Nanobody substitutions against a RelE/ParE family toxin

The target is a bacterial RelE/ParE family toxin from a type II toxin-antitoxin system.

Target sequence: MKRISAFFFATEGGSEPVRQWLVELGNPDKRIIGEDIKVIEFGWPRDYHPPSLVKNLDGAVCEVRSNISDKRIARVLFAVIGSEMILLHGFIKKSQKTPKPDLDLAKDRLKQYQRSHRHGKK

Starting nanobody, numbered sequentially along the chain: EVQLVESGGGVVQPGGSLRLSCAASGFTLSTYFMYWYRQAAGIERELIARISPSGIIFYVDSVKGRFTISRDNSENTMYLQMNSLRAEDTGLYYCAKPESPHVVLGVEYIWGQGTLVTVSS

All structures and binding effects described here are computed, and none has been measured.

Candidate 1. V103T, in the binder's CDR3, is predicted to be helpful. Valine rests against target F8 alone, whereas threonine touches target A6, F7 and F8 and hydrogen bonds to the backbone of A6. Threonine has nearly the same shape as valine, so the likely benefit is a hydroxyl that reaches the target strand while the existing packing is preserved. This candidate becomes the template, the design on which further substitutions are made.

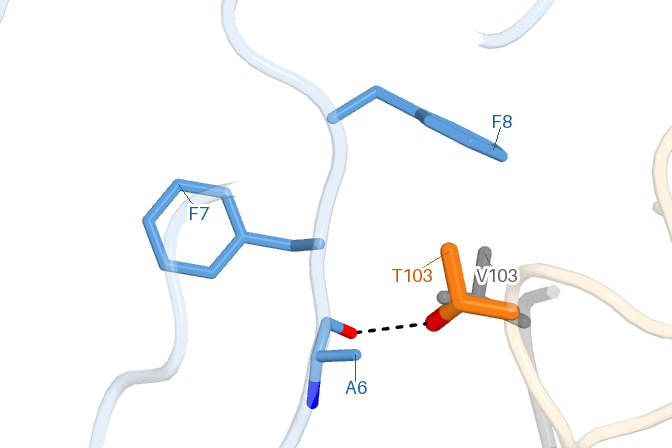
V103T beside target A6, F7 and F8, with the old side chain in gray, the new one in orange and target residues in blue. These views use one predicted model apiece and draw its polar contacts as dashes; the text counts only contacts that most of the models share.

Candidate 2. With F33W in CDR1, predicted affinity falls. Both rings lie against target F7, and the larger indole finds no additional partner. The contacts do not explain the drop, and the template keeps F33.

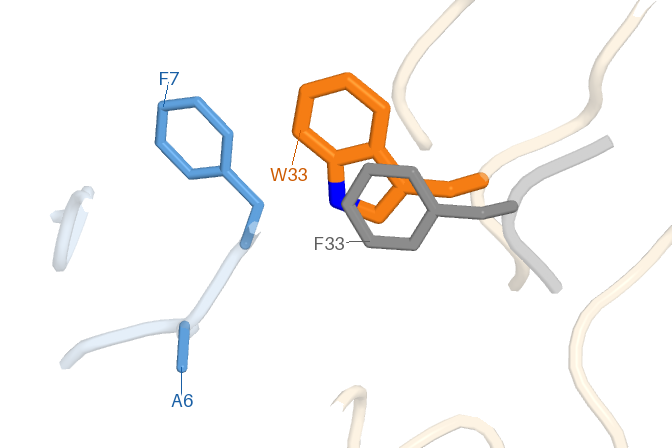
F33W with target A6 and F7.

Candidate 3. I56L in CDR2 and Y109R in CDR3 together rank worse than the template. L56 keeps the contact with target E84 and adds target F7. Binder Y109 hydrogen bonds to target E16 and R19 and leans on R19. Arginine forms a salt bridge with E16 instead, but also brings its positive charge close to R19. Meanwhile, binder R50 loses its own salt bridge to E16. The charges make Y109R the likelier culprit, although this pair alone cannot show that. Neither substitution is kept.

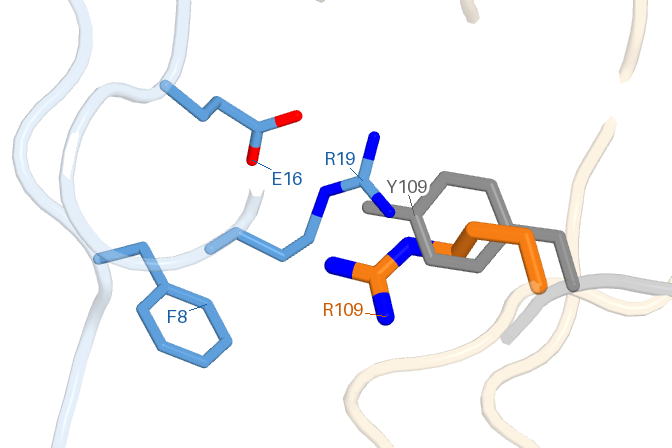
Y109R with target F8, E16 and R19.

Candidate 4. Y109R on its own comes out behind in the prediction. The tyrosine's hydrogen bonds again give way to a salt bridge with target E16 and a close approach to target R19. Binder R50 keeps its salt bridge this time, so the penalty does not depend on losing it. Repulsion from R19 plausibly outweighs the attraction to E16, which is a reason to check every neighbor of a new charge. The template is unchanged.

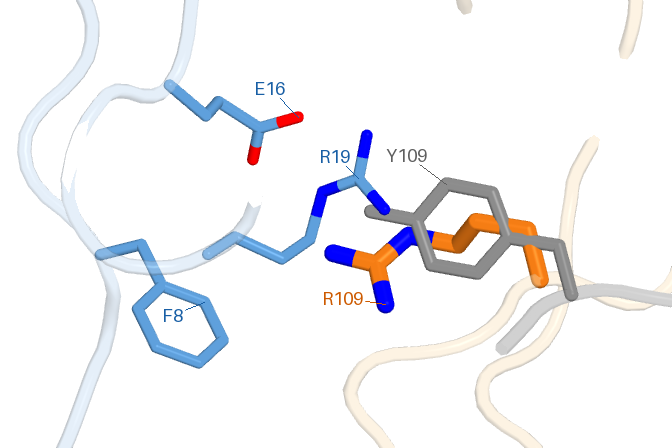
Y109R as a single substitution, near target F8, E16 and R19.

Candidate 5. Predicted affinity rises with H102N and Y109L, both in CDR3. Binder H102 hydrogen bonds to target K2 and rests on K38, while asparagine only brushes K2, K38 and E41. Leucine gives up the tyrosine's hydrogen bonds and just grazes target R19. Although both positions make less contact, binder Y35 now lies against target E16 and hydrogen bonds to it. The smaller residue at 109 may make room for that interaction, but the credit cannot be divided between the substitutions. Both go into the template.

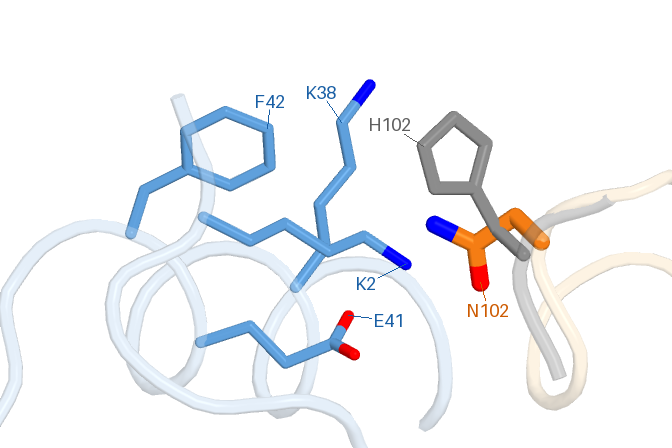
H102N among target K2, K38, E41 and F42.

Candidate 6. L109R is predicted to be harmful. In place of leucine's light touch on target R19, arginine again pairs with target E16 while crowding the positive charge of R19. Binder Y35 also loses its hold on E16. Arginine has now lost to both tyrosine and leucine, which suggests that a positive charge suits this spot poorly even with a salt bridge available. L109 stays.

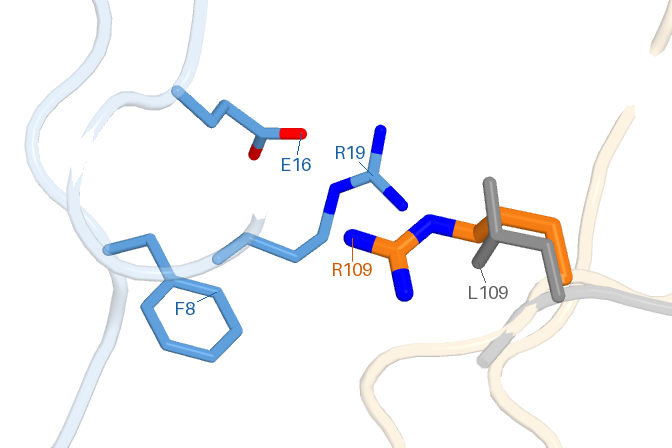
L109R with target F8, E16 and R19.

Candidate 7. Combining Y35F in CDR1 with L109V makes predicted affinity fall sharply. In the template, binder Y35 touches and hydrogen bonds to both target E16 and R19, and L109 sits at the edge of R19. The candidate cannot be placed reliably on the target, so there are no new contacts to compare. Phenylalanine lacks the hydroxyl needed for those bonds, which is a plausible cause, but the shorter, branched valine may contribute too. Both are discarded.

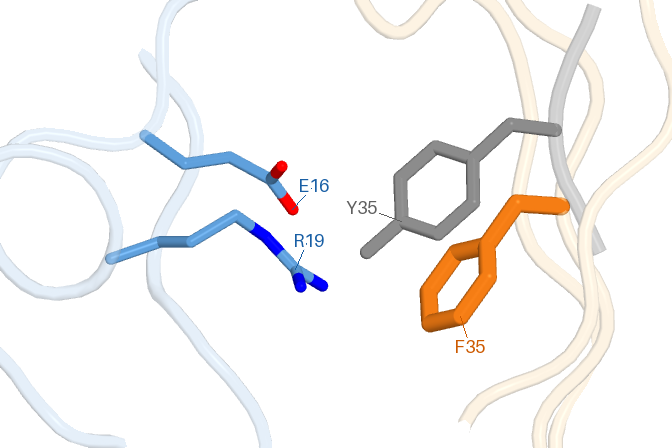
Y35F with target E16 and R19.

Candidate 8. I56L alone is predicted to be harmless, ranking about level with the template. The side chain trades isoleucine's contact with target E84 for one with target F7. Moving the branch point apparently exchanges one modest contact for another of similar worth, and the template keeps I56.

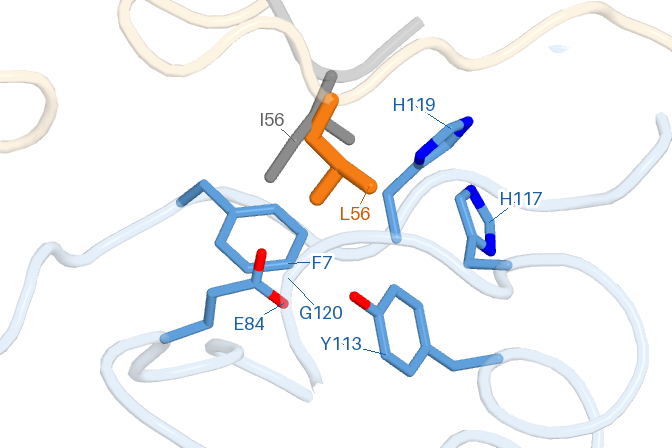
I56L with target F7, E84, Y113 and H117.

Candidate 9. The pair F33L and L105A ranks worse. Binder F33 lies against target F7, but leucine finds no consistent partner. In CDR3, L105 covers G34 and E35 on a target helix, whereas alanine only skims K30 and G34. Both substitutions take away hydrophobic surface that was in contact with the target, so either could account for the loss. Neither is carried forward.

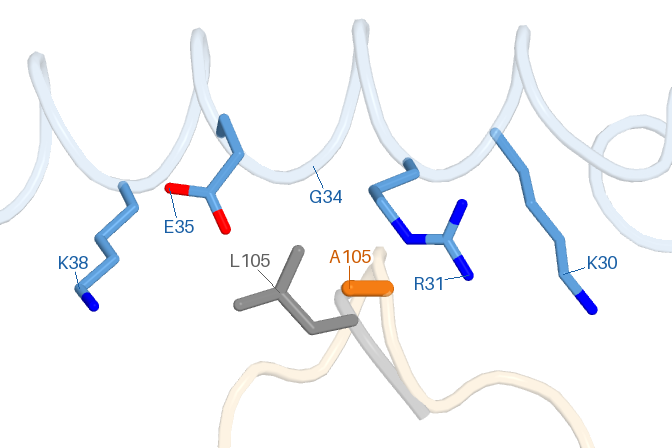
L105A beside target K30, R31, G34, E35 and K38.

Candidate 10. F58Y in CDR2 together with L105M leaves predicted affinity about where it was. Binder F58 touches A10, T11 and G14 in a target loop. Tyrosine stays against A10 and hydrogen bonds to the backbone of T11 and G14, while methionine covers target G34 and E35 just as leucine does. The new bonds may do little more than repay the cost of taking polar groups out of water, though opposing effects of the two substitutions are also possible. The template stays as it is.

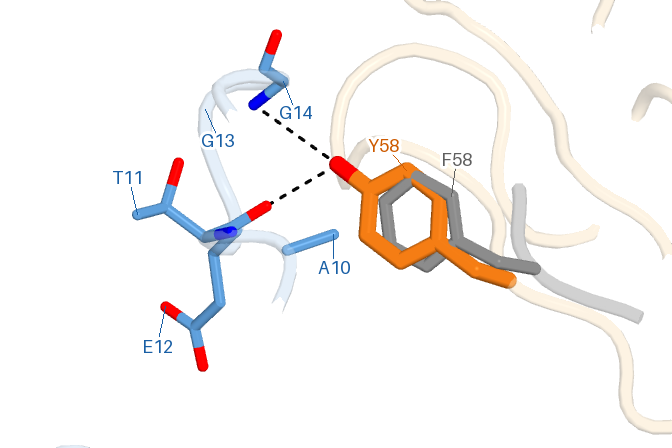
F58Y along the target loop from A10 to G14.

Candidate 11. F33W, I56L and T103I together come out ahead in the prediction. W33 keeps the contact with target F7, L56 moves from target E84 to join it there, and I103 sits on target F8 as threonine did. On earlier templates, F33W alone ranks worse and I56L alone is neutral. The two may fit around F7 better as a pair, or the more hydrophobic isoleucine may suit F8, particularly as T103 no longer makes its backbone hydrogen bond after candidate 5. The contacts do not settle which. All three enter the template.

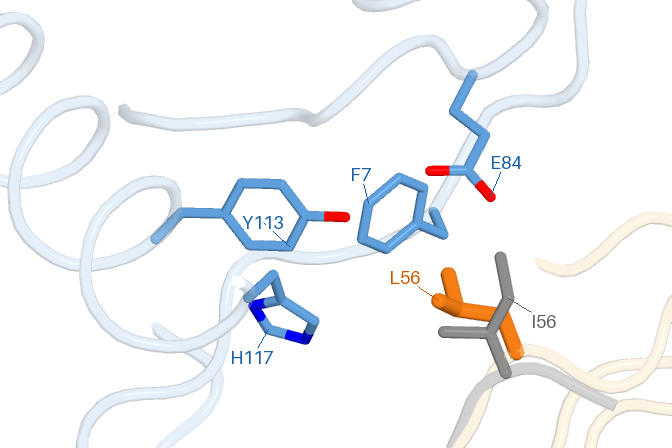
I56L near target F7, E84, Y113 and H117.

Candidate 12. N102L with V107E, both in CDR3, is predicted to be very harmful. In the template, binder N102 hydrogen bonds to target E41. V107 nestles among target F8, L22 and V23, with a backbone hydrogen bond to R19. No dependable binding arrangement emerges for the candidate. Forcing a carboxylate into that hydrophobic patch is the likeliest problem, although leucine at 102 also cannot make asparagine's side-chain hydrogen bond. The pair is dropped.

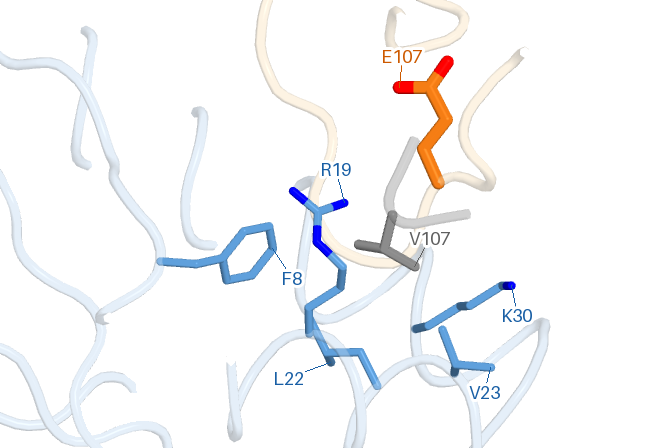
V107E with target F8, R19, L22, V23 and K30.

Candidate 13. With Y35R, V104I and L109F, the candidate ranks about the same as the template. R35 replaces the tyrosine's hydrogen bond to target E16 with a salt bridge, but sits near the like charge of target R19. In CDR3, I104 keeps valine's contacts with target F8, G34 and I37 and extends to L22 and K30, while neighboring binder L105 comes off target G34 and E35. F109 rests on R19 as leucine does. Gains and losses may simply cancel, and none of the three is adopted.

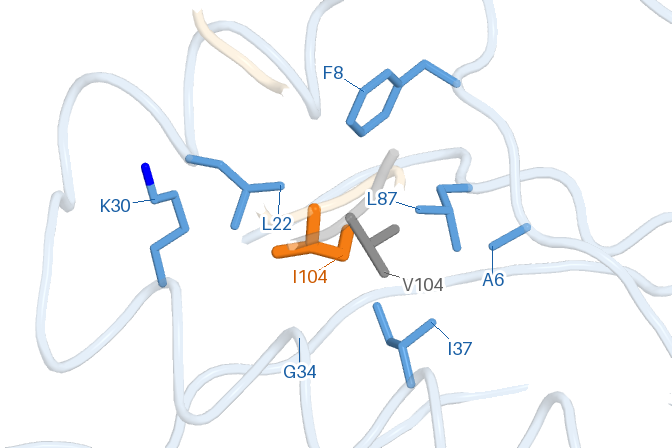
V104I among target F8, L22, K30, G34 and I37.

Candidate 14. Predicted affinity decreases with L105A alone. Leucine lies across target G34 and E35, and alanine makes no lasting contact. Binder Y35 and N102 also lose their hydrogen bonds to target E16 and E41, respectively. Glycine leaves an open patch on a helix, and a long hydrophobic side chain can probably cover it where a methyl group cannot reach. This supports a role for L105A in the result of candidate 9, without clearing F33L. The template retains L105.

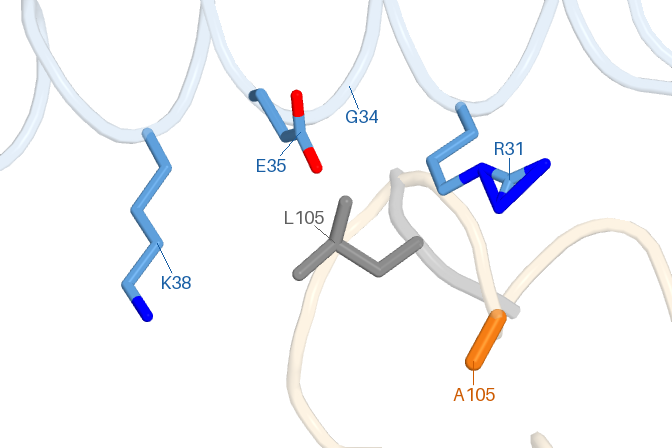
L105A with target R31, G34, E35 and K38.

Candidate 15. L56Y, N102K and V107E come out far behind in the prediction. The residues they replace contact target F7, E41 and the F8/L22/V23 patch, respectively, and the candidate's placement is too uncertain to give new contacts. Lysine at 102 could pair with target E41, but would also be near target K38. V107E is shared with candidate 12 and remains the main suspect, although both candidates also replace N102. Nothing is carried forward.

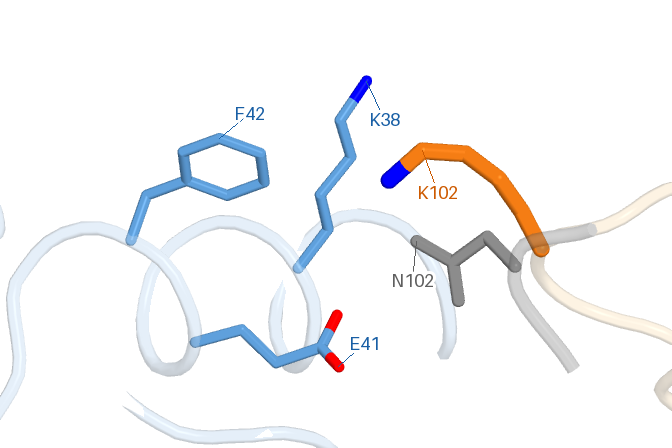
N102K laid onto the template's pose, with target K38, E41 and F42.

Candidate 16. V104Y makes predicted affinity fall steeply. Valine fits against target F8, G34 and I37. Tyrosine keeps those contacts, adds target A6, K38 and E41, and hydrogen bonds to E41, while binder N102 loses its own bond to that residue and binder E108 comes off target V23. The added contacts would not lead you to expect this result. Since isoleucine is tolerated in candidate 13, a reasonable inference is that the aromatic ring is too bulky to sit between the target's strand and helix without straining CDR3. V104 stays.

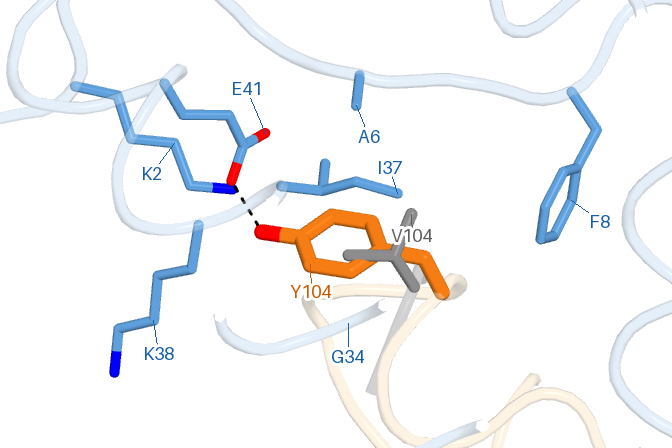
V104Y among target A6, F8, G34, I37, K38 and E41.

The best design overall is candidate 11, which differs from the start by F33W, I56L, H102N, V103I and Y109L. It ranks far better than the starting nanobody in the prediction, and its interface is modelled with confidence.

Final sequence: EVQLVESGGGVVQPGGSLRLSCAASGFTLSTYWMYWYRQAAGIERELIARISPSGLIFYVDSVKGRFTISRDNSENTMYLQMNSLRAEDTGLYYCAKPESPNIVLGVELIWGQGTLVTVSS

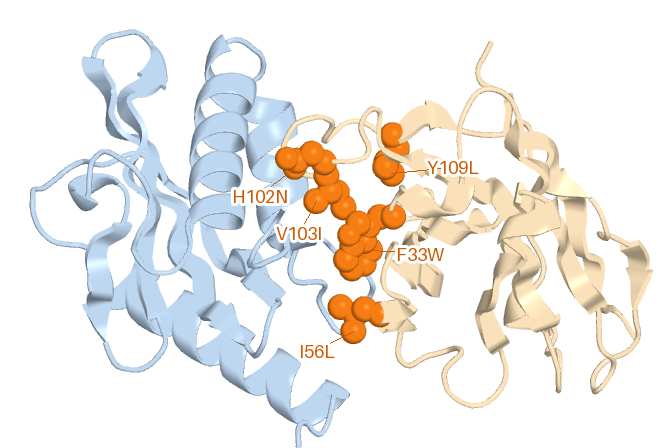
The final complex, with the target in pale blue, the binder in pale orange and side chains that differ from the start as orange spheres.

For this target, the predictions favor a hydrophobic stretch of CDR3 laid over target F8 and the nearby helices. Binder I103 rests on F8, a compact branched residue at 104 fits against F8, G34 and I37, and V107 occupies the patch formed by F8, L22 and V23. Position 105 needs enough length to cover target G34 and E35, which leucine provides and methionine appears to match. Target F7 is covered by binder W33 and L56, a pairing favored in combination with I103, though neither substitution helps when tried alone.

Around that core, the predictions favor polar contacts that respect the neighboring charges. Binder Y35 and R50 engage target E16, N102 hydrogen bonds to target E41, and E108 pairs with target K30. An uncharged residue such as leucine suits position 109 beside target R19, and either phenylalanine or tyrosine appears acceptable at 58 against target A10.

The predictions argue against arginine at 109, alanine at 105 and a ring as large as tyrosine at 104. Glutamate at 107 and phenylalanine at 35 also look risky, although that evidence comes only from combined substitutions. An extra hydrogen bond or salt bridge is not enough to raise predicted affinity here, and the size and charge of the whole side chain appear to matter more.